# A Helical Minibinder Against an Aha1-like Domain

The surface this binder covered ran from a cluster of loops and the end of a strand across to a helix bearing tryptophan, methionine and proline side chains. It belonged to an Actinomycetes protein, the Activator of Hsp90 ATPase homologue 1/2-like C-terminal domain-containing protein, and the 78-residue binder laid two helices across it. Every structure and every effect on binding here came from computation, with nothing measured.

Target sequence: MSGSLSALGTASRTARTARLDRVLPATPDEVWRAWTEPDRLPHWFGPVLKGIPGPGVEYVLEGRGEHGDTIVCRVLAWEPSTRLRVTWRYTGETESELRLDLSPTEDGGTRLLLEHVGFGPEADPVDYAAGWHMYTDNLEAHLAGTPGVADSDARWMELMPVYAAASAD

Starting binder: MTEKEKKKKKRKLYEKMFDATLEAYESFLERSVRRIAAVEEEFPGDEERLEALKRRDAEKAVLYQAYMAELKRKIAEN

This is the structural model for those sequences.
């Protein structure tokens, strides 16, 4: 059964933001653990290279592939199963802020509101919106116990022109 | 809708996607220059990190070029 809901998010190059609003087939606690537990993150996003996510903690995620990119994250707000705020500094980019809000749905799922704000000039909100869409497709698959996106680059490339065309409106 | 009208709508969609992808590609190239400079400044002398970033950006450029070529083919078919 397909659990993928491809609700198109938004990106604004003027506001320097990317936003997704998705319904996931798991409880807020399960979604929270998928984002915050080092044993869970590699299944849909990537491994934790240093530290463990927690209140006030700095941790480091592995960036894309075999190229040595990292993402330095610092927790700004930690409200389990409800709200996560972290800084986000990808190799070569200005520090930005990732914001997650989780709320339960009537059918036992979770509404995930993802907002990534404060992108510097090295980043494109359109690129990030397509990336988060692809990664949250993987998150949905992980939570459903099904295989994730087989080719992340191909999926990202499918999404990127759609987000680029929509943001130009 | 006639078959001709359907083809025209498809062609317009692919043309819009091509234009948006080209703009994103040009922006990517400019941003790559900025990222390389930022990495050189933050990690001076770290040749391995700099070369890895350049390889990643080169691979991404190939993806942009391949997709633009695919959109060109779809435009020509409609």
């Amino acid at each position: 059964m397909s659990g993928s809901l491809s609700a198109l998010g938004t990106a604004s190059r003027t506001a320097r933001t990317a936003r997704l609003d998705r319904v996931l087939p798991a409880t807020p606690d399960e979604v929270w653990r998928a984002w915050t537990e080092p044993d869970r993150l590699p299944h849909w996003f990537g491994p934790v290279l240093k530290g463990i996510p927690g209140p006030g903690v700095e941790y480091v995620l592995e960036g894309r592939g075999e190229h040595g990119d990292t993402i330095v994250c610092r927790v700004l707000a930690w409200e389990p199963s409800t709200r996560l705020r972290v800084t986000w500094r990808y190799t070569g980019e200005t520090e930005s802020e990732l914001r997650l809000d989780l709320s339960p749905t009537e059918d036992g799922g979770t509404r995930l509101l993802l907002e990534h704000v404060g992108f510097g000039p090295e980043a494109d909100p359109v690129d990030y919106a397509a990336g988060w869409h692809m990664y949250t497709d993987n998150l949905e698959a992980h939570l459903a116990g099904t295989p994730g996106v087989a080719d992340s680059d191909a999926r990202w490339m499918e999404l990127m022109p759609v987000y680029a065309a929509a943001s130009a409106d | 809708m006639t078959e001709k009208e359907k083809k025209k709508k498809k062609r317009k969609l692919y043309e819009k996607m091509f234009d948006a992808t080209l703009e994103a590609y040009e922006s990517f190239l400019e941003r790559s220059v900025r990222r390389i400079a930022a990495v050189e400044e933050e990690f001076p002398g770290d040749e391995e990190r700099l070369e890895a970033l350049k390889r990643r950006d080169a691979e991404k450029a190939v993806l942009y070029q391949a997709y633009m070529a695919e959109l060109k083919r779809k435009i020509a078919e409609n």

Each mutant was built on the working design, meaning the best binder up to that point, and was compared with it. Replacements always refer to the binder.

## Along the two binder helices

The first mutant combined A24->R, A38->G and E42->R on helix 1, and predicted affinity fell. The alanines had rested against target M160 and G92, respectively, while E42 had formed a salt bridge with target R89. The mutant could not be placed reliably, but an arginine facing R89 would be expected to repel it.

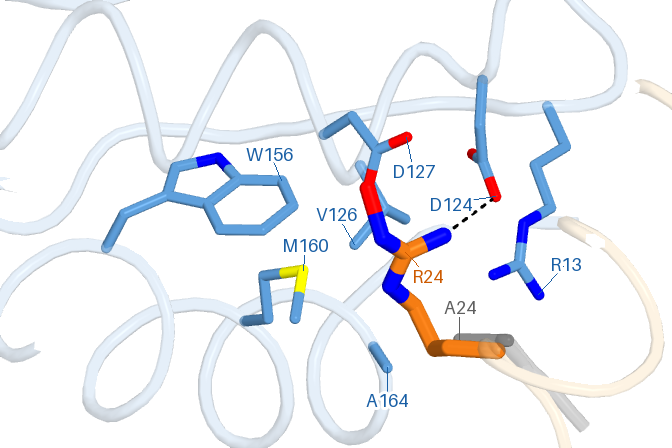
A24->R near target V126, M160 and A164, with the old side chain gray, the new one orange and target residues blue. These views use one predicted model apiece and draw its polar contacts as dashes; a bond that most other predictions lack is treated as absent in the text.

With V39->Q, L63->I and Y64->K, the modelled interface deteriorated. V39 had only grazed the target, but on helix 2, L63 had met target D153 and Y64 had lain against target W156, M157 and M160. No dependable binding geometry emerged, perhaps because lysine brought a charge to that nonpolar patch.

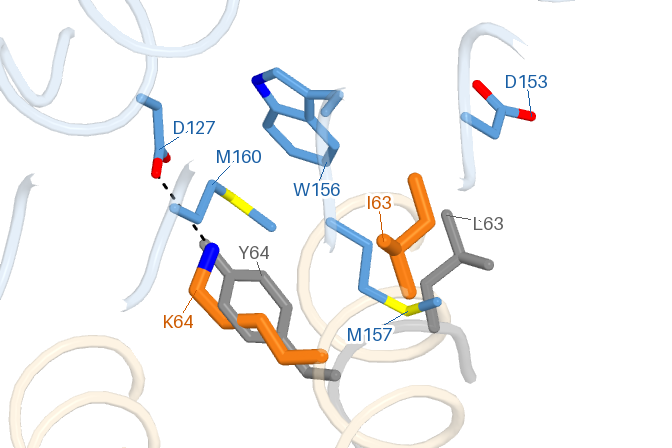
Y64->K and L63->I near target D153, W156, M157 and M160.

Next came T21->D, E59->L and K60->F, which lowered predicted affinity. T21 had brushed target M160 and P161, E59 had hydrogen-bonded to target H67, and K60 had paired with target D127 beside W156. Leucine and phenylalanine could supply neither polar bond, though the mutant's placement was uncertain.

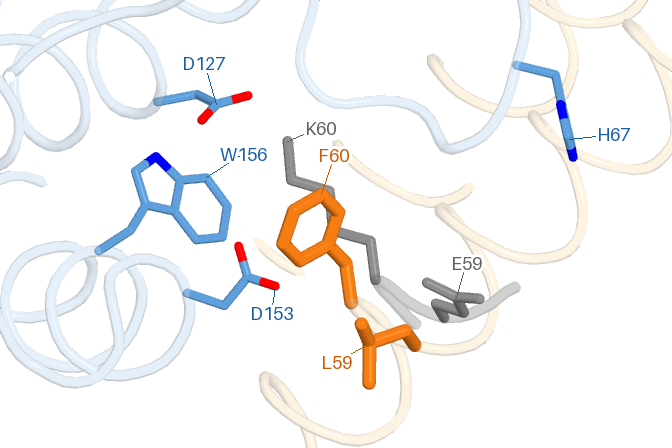
K60->F and E59->L near target H67, D127, D153 and W156.

Predicted affinity also fell with L53->R and L63->P. L53 had lacked a consistent partner, whereas L63 had touched target D153. The complex was poorly defined, and proline may have distorted helix 2.

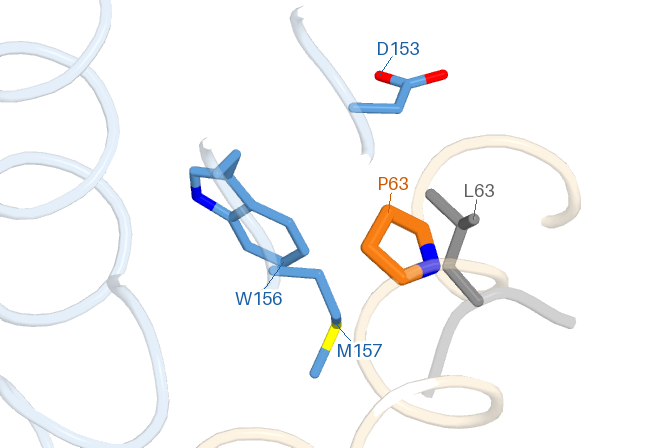
L63->P, overlaid on the earlier design's pose, near target D153, W156 and M157.

The pair K60->M and Y67->F left predicted affinity about level and was not kept. Methionine gave up the salt bridge to target D127 but stayed against W156. Phenylalanine retained target M157 and P161 and added E158. Either the bridge mattered little or the changes offset each other.

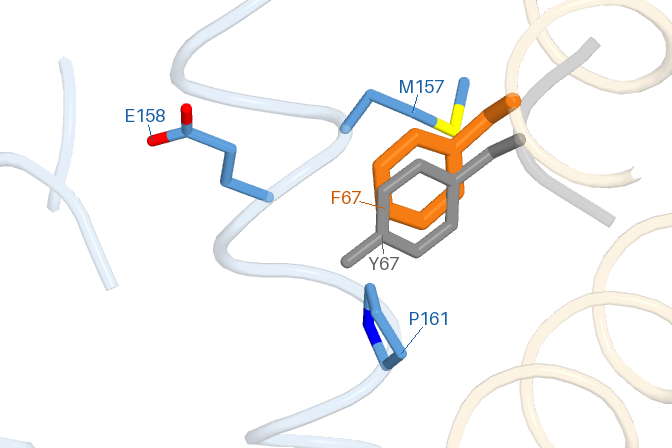
Y67->F near target M157, E158 and P161.

When A20->G, R56->E and E59->P were combined, the modelled interface deteriorated. A20 had sat against target A164 and A165, R56 had paired with target D69, and E59 had bonded to target H67. Without a trustworthy structure, charge repulsion at D69 and helix destabilization by glycine or proline were both plausible.

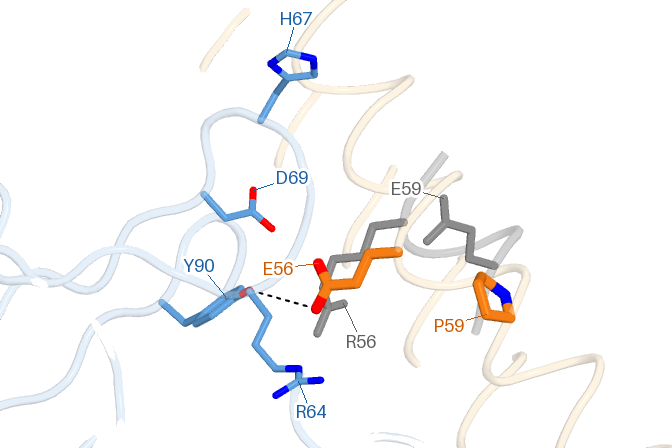
R56->E and E59->P near target R64, H67, D69 and Y90.

Back on helix 1, E23->V with V39->Y reduced predicted affinity. E23 had just reached target R13, and V39 had skimmed target T91 and G92. The mutant had no settled position, and those faint contacts did not explain the loss.

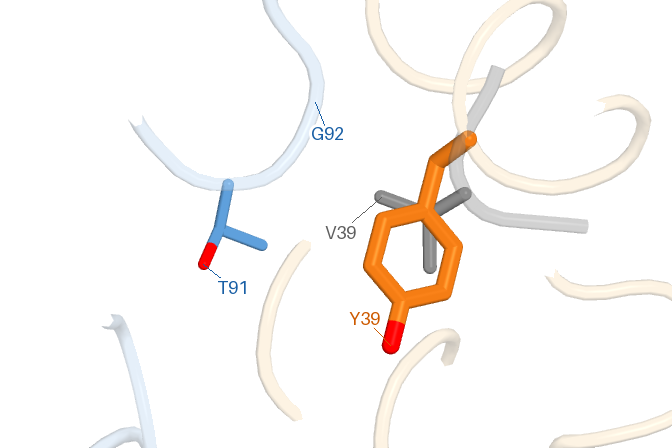
V39->Y near target T91 and G92.

## The target's P121 loop and W156 helix

The next mutant carried R34->L, Y64->F and E70->K, and predicted affinity rose sharply. Arginine at 34 had touched target P121, while leucine met both P121 and E122. Phenylalanine kept tyrosine's contacts with target W156, M157 and M160, and position 70 had no regular partner before or after. Elsewhere, binder S27 gained a hydrogen bond to target D124, and binder R56 lost its bridge to target D69.

Leucine may have suited the nonpolar proline ring, and removing tyrosine's hydroxyl may have eased burial among the methionines, but neither was tested alone. All three replacements entered the working design.

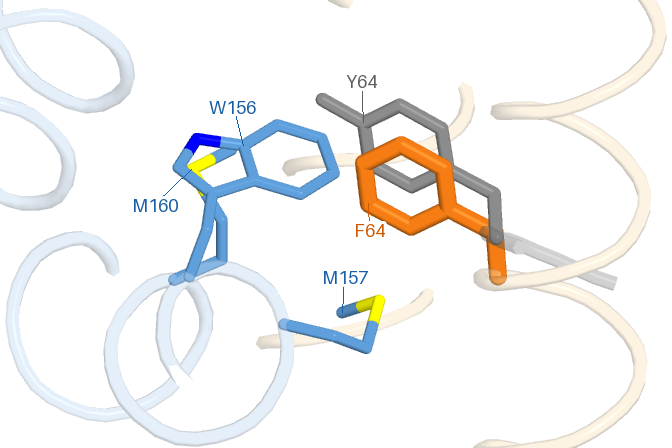
Y64->F near target W156, M157 and M160.

On that background, S27->Q, R55->A and Y67->E left the modelled interface about as good as before and were set aside. Position 27 traded its bond to target D124 for contact with R13, and alanine lost a salt bridge to target E66. Glutamate still lay against target M157 and P161, suggesting that position 67 did not need a ring.

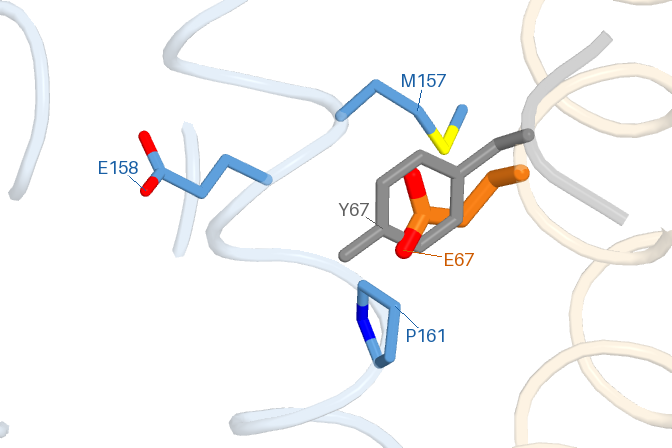
Y67->E near target M157, E158 and P161.

With L34->Q and R49->A, predicted affinity fell steeply. Glutamine still reached target P121 and E122, but alanine lost arginine's hydrogen bond to the backbone of target G68. Binder R35 also shifted from target D69 and Y90 toward E93 and E122. The lost bonds, or a polar amide beside proline, could have been responsible.

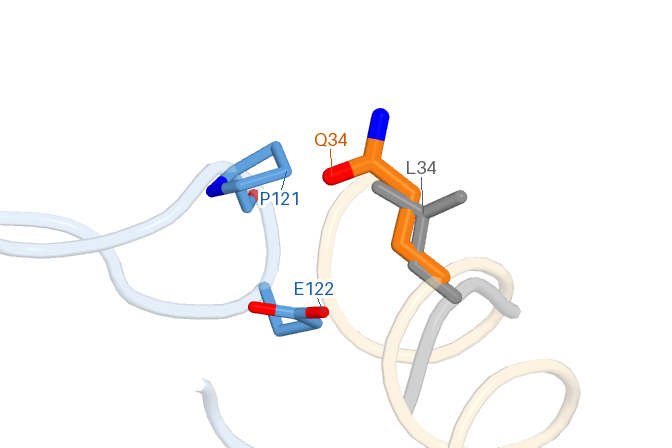
L34->Q near target P121 and E122.

After R31->F, E42->D and R56->K, predicted affinity held roughly steady, and the working design stayed as it was. Position 31 spread from target E122 across P121 to D124. The shorter aspartate lost the bridge to target R89, while lysine paired with target D69 where arginine had paired with D153. Gains and losses may have cancelled.

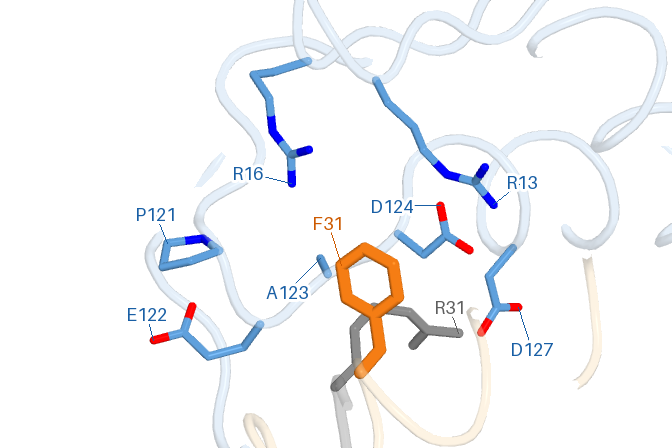
R31->F near target P121, E122, A123 and D124.

Together, R49->F and F64->M made the modelled interface deteriorate badly, leaving no reliable placement. R49 had bonded to the backbone of target G68, and F64 had nestled against target W156, M157 and M160. Phenylalanine could not replace that bond, and flexible methionine may have fitted the patch less well than a flat ring.

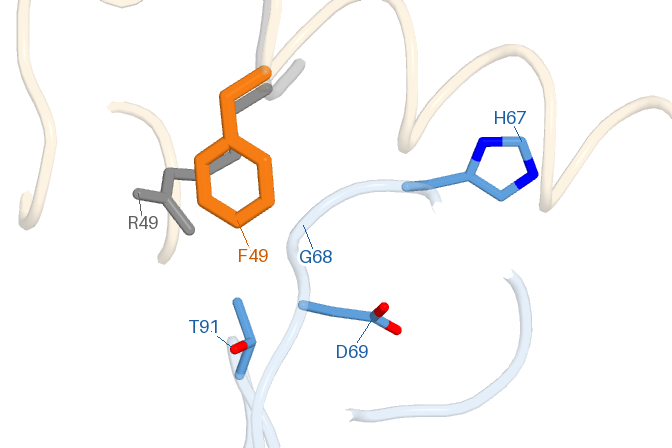
R49->F near target H67, G68, D69 and T91.

## Around target M160 and the acidic loops

Then came A24->L with K60->T, and the modelled interface improved. Alanine had scarcely reached target M160 and A164, whereas leucine settled against V126, M160 and P161, probably filling spare hydrophobic space. Threonine preserved lysine's contact with target W156 and added a hydrogen bond to target R64, a residue likely to prefer a neutral neighbor. Either could have helped, and both joined the working design.

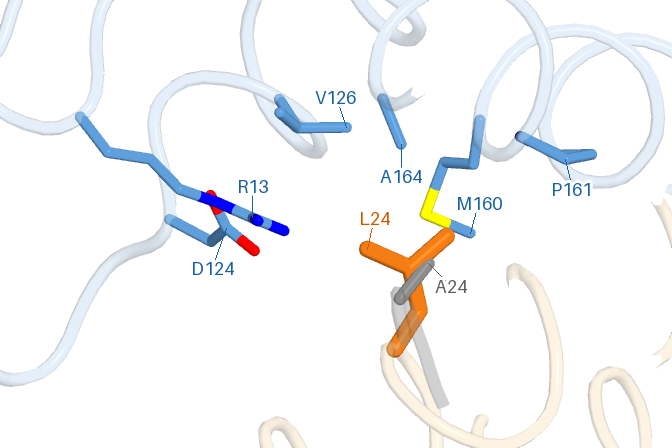
A24->L near target V126, M160, P161 and A164.

The combination of R31->K, R49->L and L63->M lowered predicted affinity. Lysine stayed on the target loop but lost arginine's salt bridge to D124 and approached the positive charge of target R16. Position 49 lost its contact with target T91, while methionine kept leucine's target partners, D153, W156 and M157. That made the arginine replacements the likelier causes.

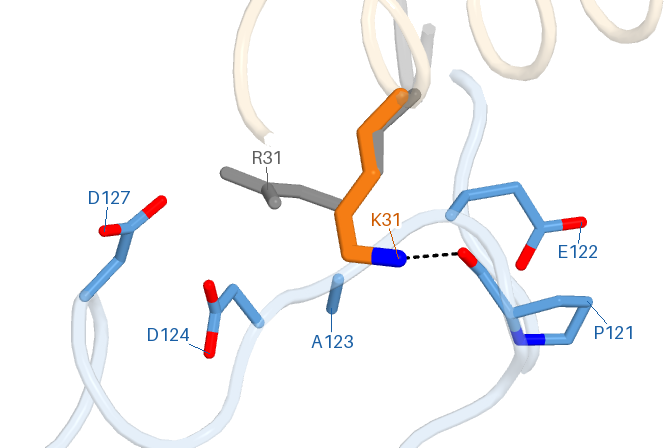
R31->K near target P121, E122, A123 and D124.

With L24->Q, R35->L and A38->L, the modelled interface deteriorated severely. L24 had covered target V126, M160 and P161. R35 had bonded to the backbone of target E122, and A38 had sat against target G92. The new geometry was uncertain, but added polarity at 24, a lost bond at 35 and crowding at 38 were all plausible costs.

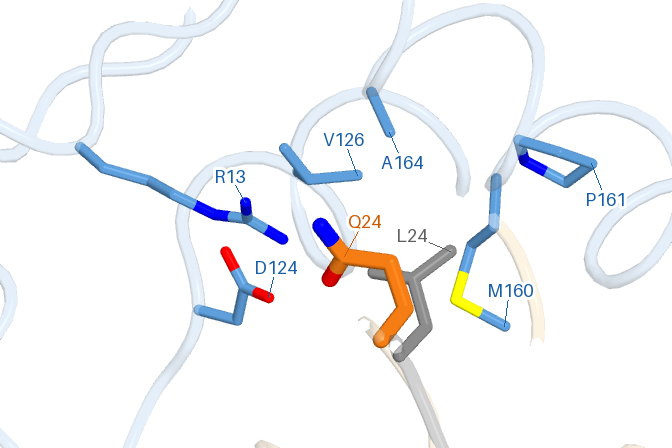
L24->Q, overlaid on the earlier design's pose, near target V126, M160 and P161.

R31->K appeared again, now with L53->E, and predicted affinity fell a long way. R31 had paired with target D124, while L53 had made no lasting target contact. No convincing complex formed in the model. Since both charged replacements at 53 occurred in losing mutants, leucine there may have supported the binder's own fold.

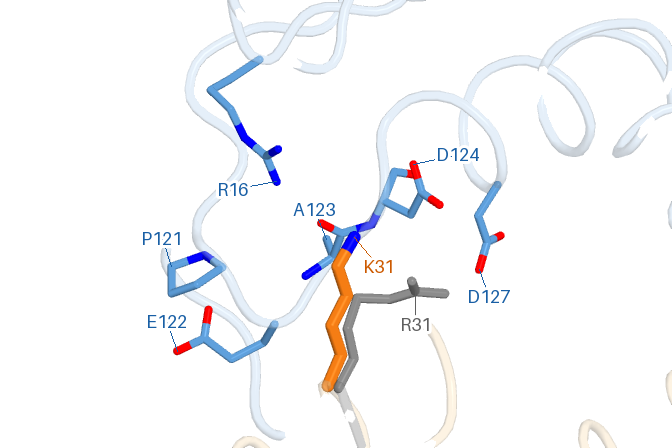
R31->K, overlaid on the earlier design's pose, near target R16, E122 and D124.

For M17->I, L34->F and R56->Q, predicted affinity dropped heavily. M17 had lightly touched target P161, L34 had rested on target P121 and E122, and R56 had paired with target D69 beside Y90. The mutant could not be positioned with confidence. Glutamine lacked the charge for that pairing, and phenylalanine may have been too bulky at 34.

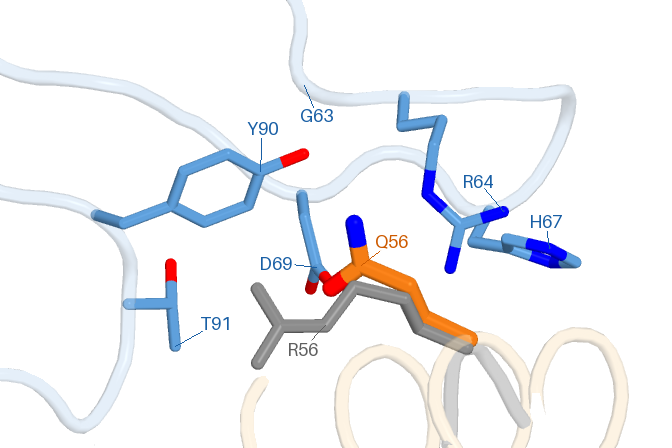
R56->Q, overlaid on the earlier design's pose, near target R64, H67, D69 and Y90.

## The whole interface

The best design carried A24->L, R34->L, K60->T, Y64->F and E70->K. Its complex was modelled with confidence, and its predicted affinity stood far above the starting binder's.

Final binder: MTEKEKKKKKRKLYEKMFDATLELYESFLERSVLRIAAVEEEFPGDEERLEALKRRDAETAVLFQAYMAKLKRKIAEN

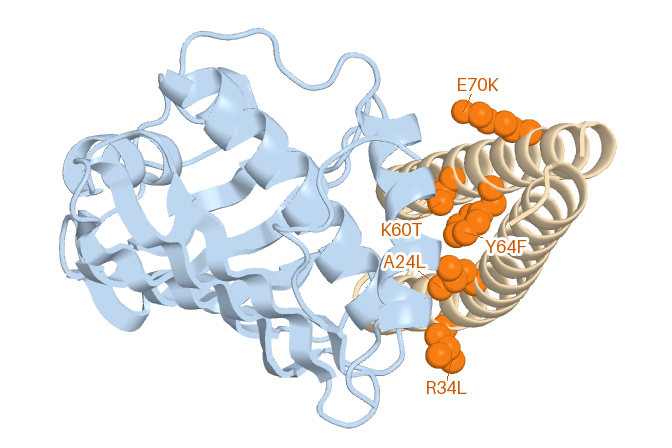
The final complex, with the target pale blue, the binder pale orange and side chains that differ from the start as orange spheres.

So what did this target want? Replacements always came in groups, so each preference remained an inference. The predictions favored nonpolar side chains at the binder's main packing sites: leucine at 24 against target V126, M160 and P161, leucine at 34 against target P121, and phenylalanine at 64 against target M157 and M160.

Around those sites, they favored threonine at 60 for target R64, a positive charge at 56 for target D69, and keeping the arginines at 35 and 49 along the loops. Binder position 31 accepted arginine or phenylalanine, 42 accepted either acid, and 67 tolerated a ring or glutamate.

The predictions argued against polar or charged residues at 24 and 34, losing the ring at 64, lysine at 31, charge at 53, charge reversal at 42 or 56, and proline within helix 2.